User: A lone methionine sits among the leucines and glutamates of a helical site on the DUF721 domain-containing protein from Candidatus Kryptonia. An 84-residue minibinder faces that site.

Target sequence: MRKKGPTLLGEVLIELLKELGIEHKVKEEMALSCWGEVVGPYIARVSFAERVENGVLYVKVENPSWKHHLFMLRREIIKKINDHLKSNAIKEIVFIDVGQNFKNKV

Starting binder: SLDELVAIVRRIKNEPPAEALEAFFDLIDWFAQAMKDDPEVQRAGRRLRREAKKKNREGPLTKAEVKDFVAKFLGVVYVELPKQ

This is the structural model for those sequences.
Amino acid sequence: MRKKGPTLLGEVLIELLKELGIEHKVKEEMALSCWGEVVGPYIARVSFAERVENGVLYVKVENPSWKHHLFMLRREIIKKINDHLKSNAIKEIVFIDVGQNFKNKV
Amino acid sequence: SLDELVAIVRRIKNEPPAEALEAFFDLIDWFAQAMKDDPEVQRAGRRLRREAKKKNREGPLTKAEVKDFVAKFLGVVYVELPKQ
């Protein structure tokens, strides 16, 4: 049975990514888009995958307590992301505390 | 149409940075229409257009920087595409 074509756009897009030479970068960026699916709804509610640079995934986290919990899980999360994408595009996660300010300044 | 999409990507690939940036905006618009019911694509398109314009104001973007924006956008699009 030949593959159905409801995602012909996806096949065309893959060829275009090769022409642009950005396949590896797109795989890194896909990790951002799948964050919630990989980590689950509880973690996704308190975190946000912001960007990827050179295999490093930057994740904003609501508060220091969640930052510490996710740091302890980081290796498992990296493995899940890469397994989900069938790649090794993500090498490290950096957690950023969005509530962290250097003083209560106006 | 797919012919329009291919033409947009060719402009990104082959043209100088300023035209490639305009083609990136056309790419956003193409997918905004093609995937009009997908809020993640719409949100990413608005965010990345804004970020690209802001950075371009600070100094003309290079082709590599335009391609980085393209990759950021397409990472969202590709994950949101329907699968079998």

How do the two meet?

Model: Binder helices 1 and 4, with some help from helix 2, cover a hydrophobic surface that includes the target's L9, L13, L16, L20 and that methionine, M30. The structures are all modeled, so every effect on binding is a prediction rather than a measurement. Each step is compared with the reference, the best design so far.

User: What does G75A do in helix 4?

Model: It is expected to help and becomes the reference. Glycine only grazes the target's V26, E29, M30 and S33, while alanine packs against E29 and M30. The methyl group probably fills a small gap, and alanine also favors helix formation.

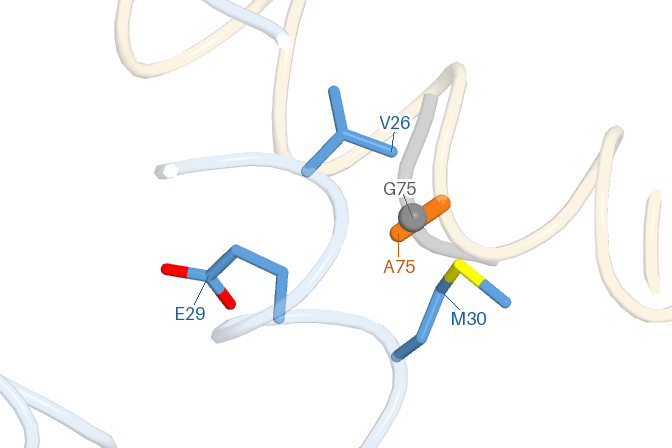
G75A beside the target's V26, E29 and M30, with the old side chain gray, the new one orange and target residues blue. In every panel, a dashed line is a polar contact in that particular model; a bond that most other predictions lack is treated as absent in the text.

User: And Y78L, about a turn along?

Model: This comes out ahead in the prediction and joins G75A in the reference. Leucine keeps tyrosine's contacts with the target's L13, I14 and M30. Elsewhere, binder F31 gains target L13 and binder L81 gains target P6. A smaller, wholly nonpolar side chain may let its neighbors settle closer.

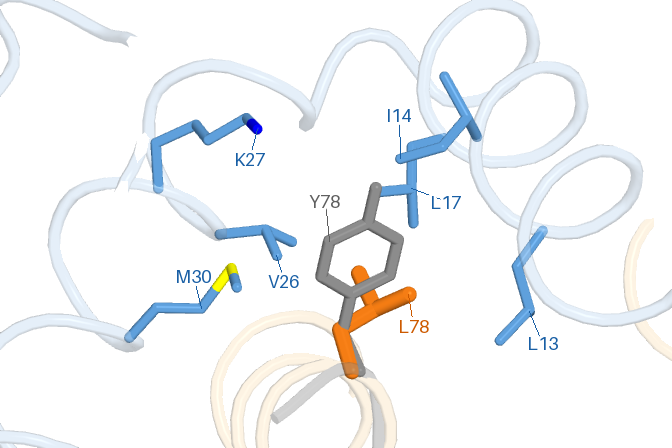
Y78L among the target's L13, I14, L17, V26 and M30.

User: What about K13M+A75P, in helices 1 and 4?

Model: The pair is expected to hurt badly and is dropped. Binder M13 adds target L20 to lysine's contact with E19, and P75 adds target V26. However, binder K67 loses its hydrogen bond to the backbone of target L20, and binder A71 and V79 lose some packing. Proline disrupts helices, making it the likelier culprit, though neither mutation is tested alone.

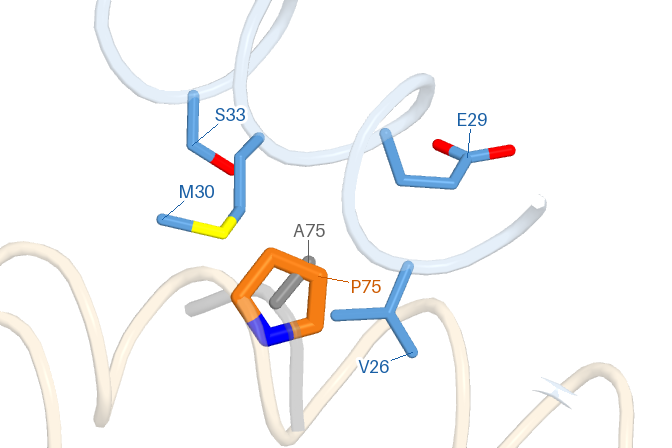
A75P near the target's V26, E29, M30 and S33.

User: How does F31E+V77S fare, in helices 2 and 4?

Model: It falls far behind the reference in the prediction. Binder F31 packs on the target's L9 and L13, and V77 brushes L13, but neither replacement holds a steady contact. Polar groups probably make poor cover for these leucines, although the blame cannot be divided.

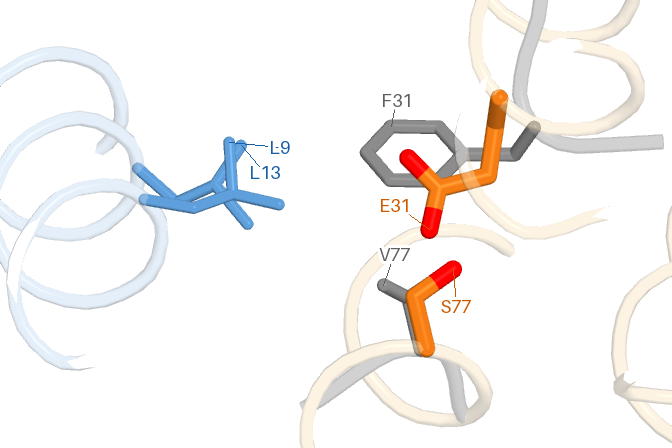
F31E+V77S with the target's L9 and L13.

User: What happens with K13S?

Model: Predicted binding is about unchanged, so lysine stays. It rests against the target's E19, whereas serine hardly reaches E19 or L20. That suggests the long side chain contributes little.

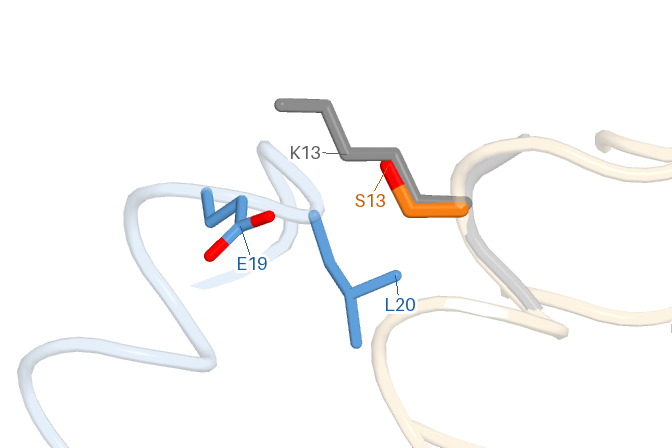
K13S beside the target's E19 and L20.

User: And L81N, toward the end of helix 4?

Model: That is expected to hurt, and it is not kept. Leucine covers the target's P6 and L9, while asparagine makes no lasting contact. Binder F31 also loses target L9, and binder Q84 loses target P6. A polar amide seems ill suited to this nonpolar patch.

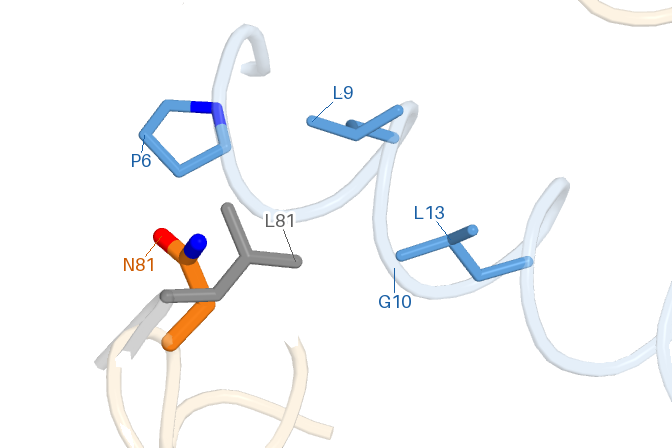
L81N near the target's P6, L9, G10 and L13.

User: What does A71F do, earlier in that helix?

Model: The prediction puts it behind the reference. Alanine sits against the target's K25 and V26. Phenylalanine keeps K25 and reaches I22 and E29 but gives up V26, so the ring may be too large to sit in the same place.

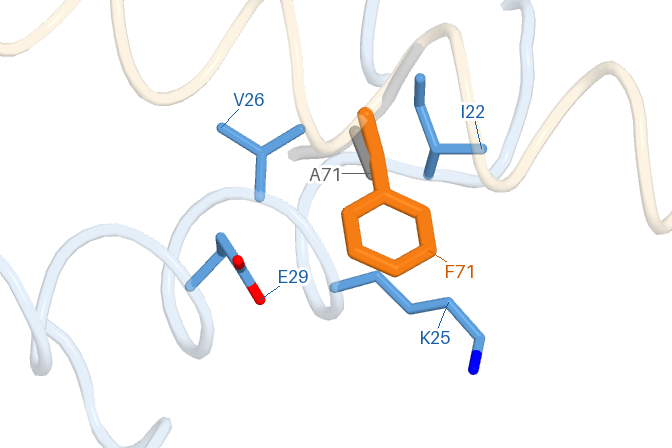
A71F among the target's I22, K25, V26 and E29.

User: How about L81A?

Model: It comes out behind in the prediction, so leucine remains. Alanine loses the target's P6 and L9, a loss not offset by binder V79 reaching target C34 or binder K83 forming a salt bridge with target E37. Together with L81N, this suggests that the position needs both size and nonpolar character.

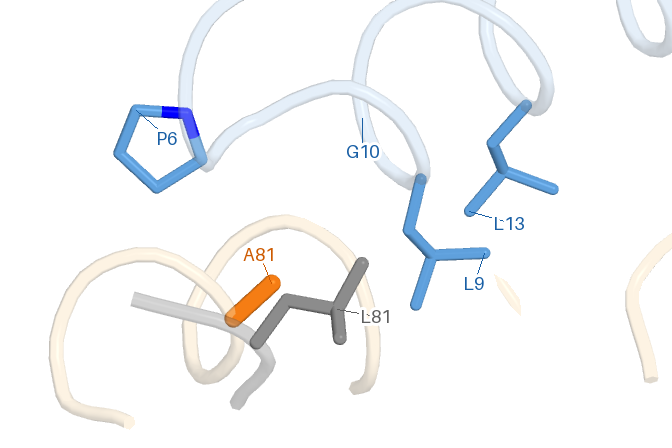
L81A near the target's P6, L9, G10 and L13.

User: What about R10K in helix 1?

Model: The predicted result is roughly a tie, and arginine stays. Its salt bridge with the target's E19 disappears, and lysine finds no stable partner. The bridge apparently adds little, as is common for charge pairs exposed to water.

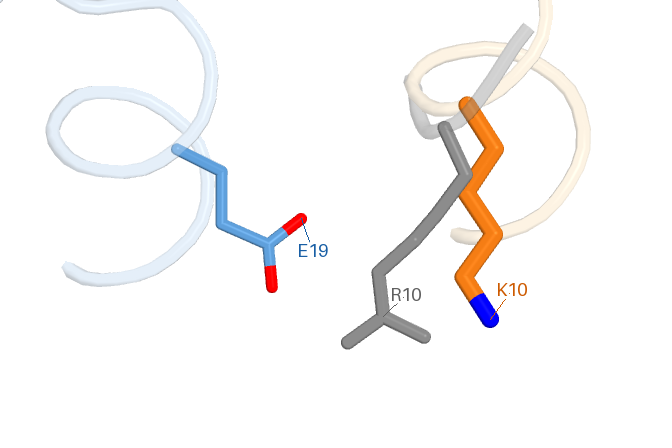
R10K with the target's E19.

User: And its neighbor, with V9R?

Model: Little change is expected, and the reference stands. Valine packs on the target's L16 and L20. Arginine keeps L16, leaves L20 and takes over the salt bridge to E19 from binder R10. Binder K67 also loses its hold on target L20 and I22, so the new interaction may simply balance the losses.

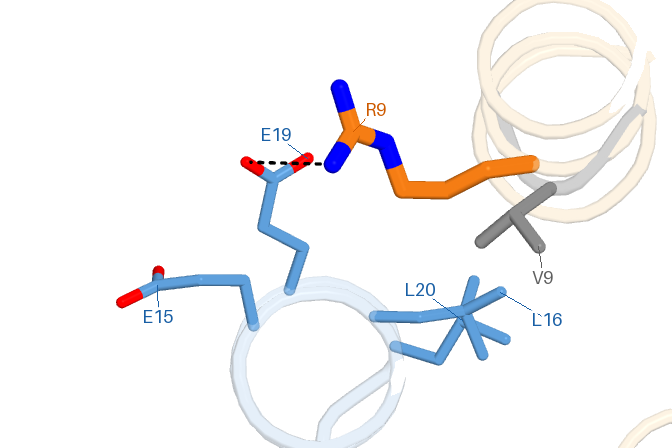
V9R beside the target's E15, L16, E19 and L20.

User: What does A75F do?

Model: It is expected to hurt a great deal and is discarded. The ring adds the target's V26 and S33 to alanine's contacts, but binder L78 and V79 both lose target M30, and binder A71 loses target V26. A new salt bridge from binder D68 to target K25 does not make up for this. The bulk probably props helix 4 away from the surface.

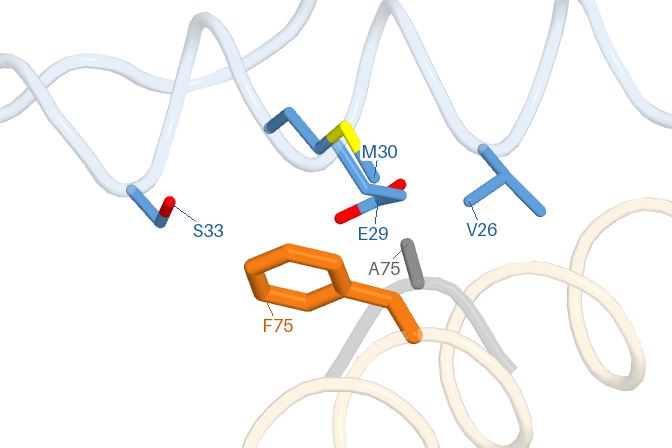
A75F against the target's V26, E29, M30 and S33.

User: And A71I+V79L, both in helix 4?

Model: They come out about level in the prediction and are not adopted. Binder I71 reaches the target's I22 and E29 while keeping K25 and, unlike phenylalanine, V26. Binder L79 covers target M30 and S33 as valine does, and binder K67 loses target I22. Moderate aliphatic growth seems tolerated, though opposing effects could cancel.

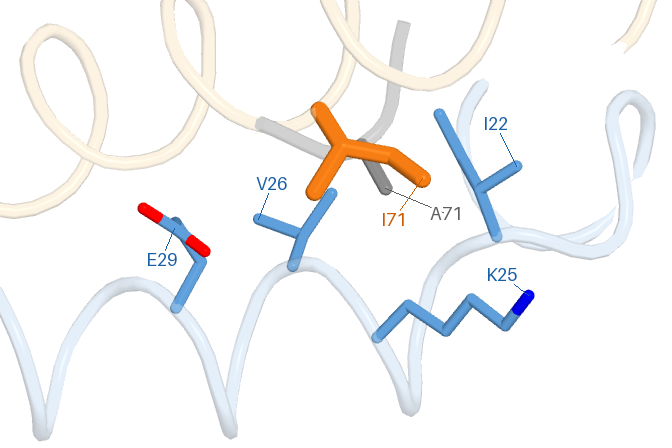
A71I among the target's I22, K25, V26 and E29.

User: What about E40K in helix 3?

Model: No real difference is predicted, so glutamate stays. Neither side chain has a steady contact with the target. Elsewhere, binder K83 pairs with target E37 while binder E80 brings a like charge near it, so attraction and repulsion may offset each other.

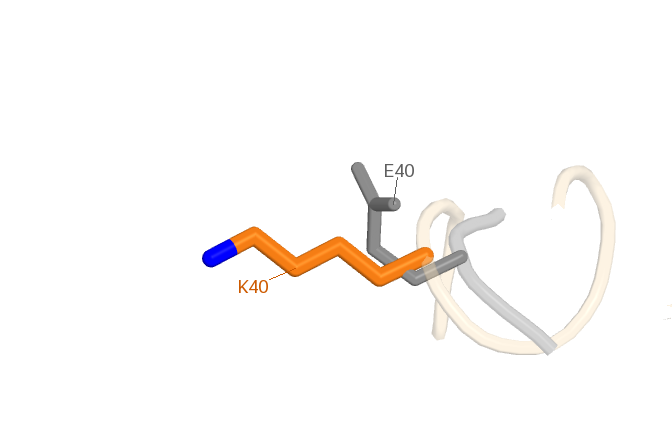
E40K, with no target residue close enough to be drawn.

User: How does P82A fare, at the end of helix 4?

Model: It is predicted to be about neutral and is left out. Neither residue engages the target consistently. Binder L81 and Q84 lose target P6, which suggests that L81 matters more for its contact with target L9.

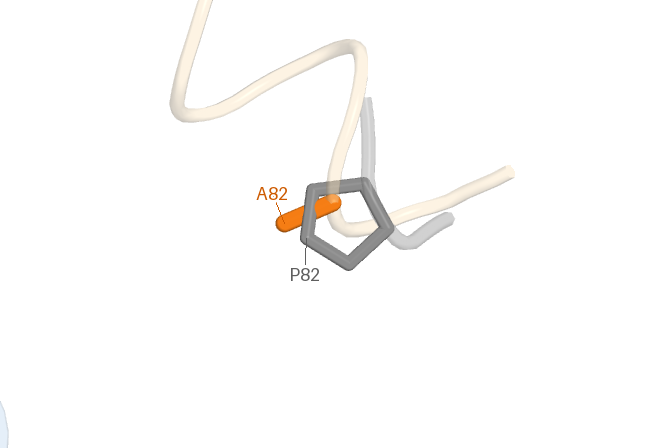
P82A, with no target residue near enough to show.

User: What happens with L74E+V77L in the same helix?

Model: The design lands far behind in the prediction and is set aside. In the reference, binder L74 packs on the target's L13 and L17, and V77 lightly touches L13. The mutant has no reliably modeled binding arrangement, so its contacts cannot be read. Burying a charge against leucines is a plausible cause, but V77L may contribute.

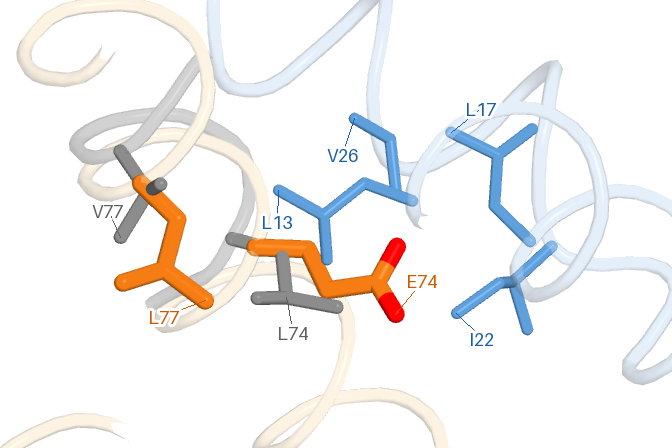
L74E+V77L with the target's L13, L17, I22 and V26.

User: And V9L+K13Y in helix 1?

Model: These are expected to hurt, leaving the reference as it is. Binder L9 keeps target L16 but loses L20, while binder Y13 trades target E19 for L20. Binder L2 and L5 lose target L8 and L16, respectively, and binder K67 loses its backbone hydrogen bond. The two larger residues may together shift helix 1.

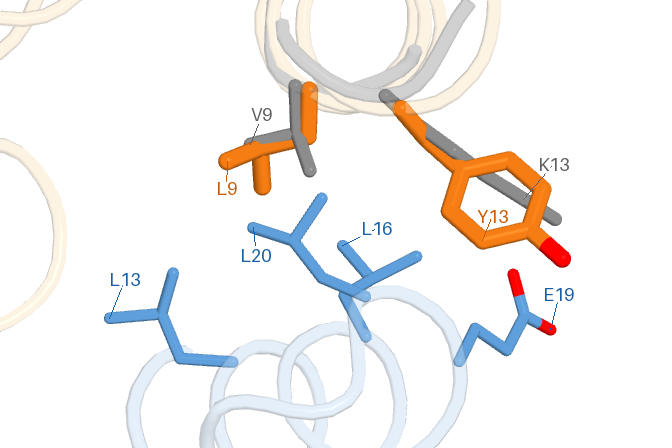
V9L+K13Y near the target's L13, L16, E19 and L20.

User: What about L5I+A75G, in helices 1 and 4?

Model: This pair comes out ahead in the prediction and becomes the reference. Binder I5 only skims the target's L13 and L16, where leucine packs on L16, and G75 returns to light contact around target M30. Binder L2 gains target L9 and binder K83 pairs with target E37, while binder L74 loses target L17. The contacts do not clearly explain the gain, and neither mutation can be credited alone, especially as alanine is favored over glycine in the first step.

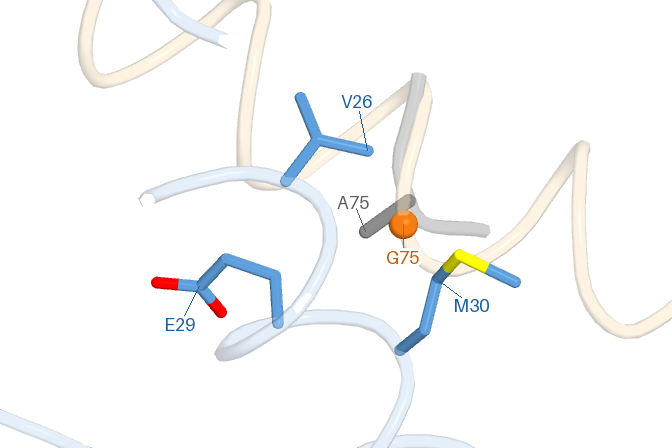
A75G beside the target's V26, E29 and M30.

User: Which design is best overall?

Model: That last reference, which carries L5I+Y78L with glycine restored at position 75. It comes out far ahead of the starting binder in the prediction, with a confidently modeled interface.

Final binder: SLDEIVAIVRRIKNEPPAEALEAFFDLIDWFAQAMKDDPEVQRAGRRLRREAKKKNREGPLTKAEVKDFVAKFLGVVLVELPKQ

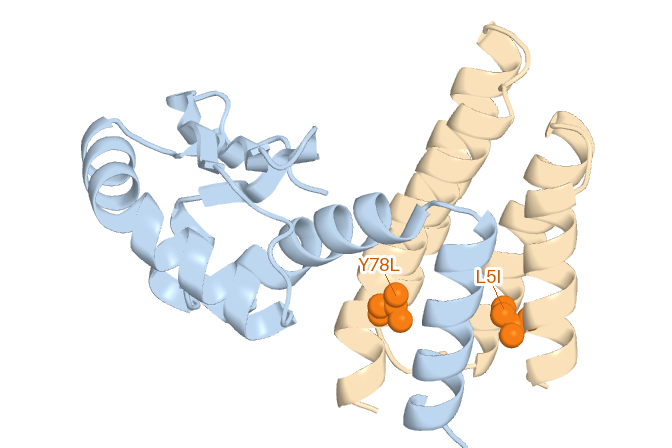
The whole final complex, with the target pale blue, the binder pale orange and side chains that differ from the start as orange spheres.

User: So what does this target want from a binder?

Model: The predictions favor well-fitted nonpolar side chains over its leucines and methionine. On the binder, that means leucine rather than tyrosine at 78, facing target L13 and M30, and leucine at 81, covering target L9. Binder F31 and L74 also look worth keeping hydrophobic, although that evidence comes from paired mutations and L74 loses its packing on target L17 in the best design.

Small residues are favored where helix 4 passes the target's V26, E29 and M30: glycine or alanine at binder position 75, and alanine, or perhaps isoleucine, at 71. In helix 1, binder V9 covers target L16 and L20, with I5 nearby, while the contacts of binder R10 and K13 with target E19 each seem dispensable.

The predictions argue against phenylalanine at binder positions 71 and 75, probably proline at 75, enlarging 9 and 13 together, and small or polar replacements for L81. Added bulk is a poor trade when it pulls neighboring residues off the target.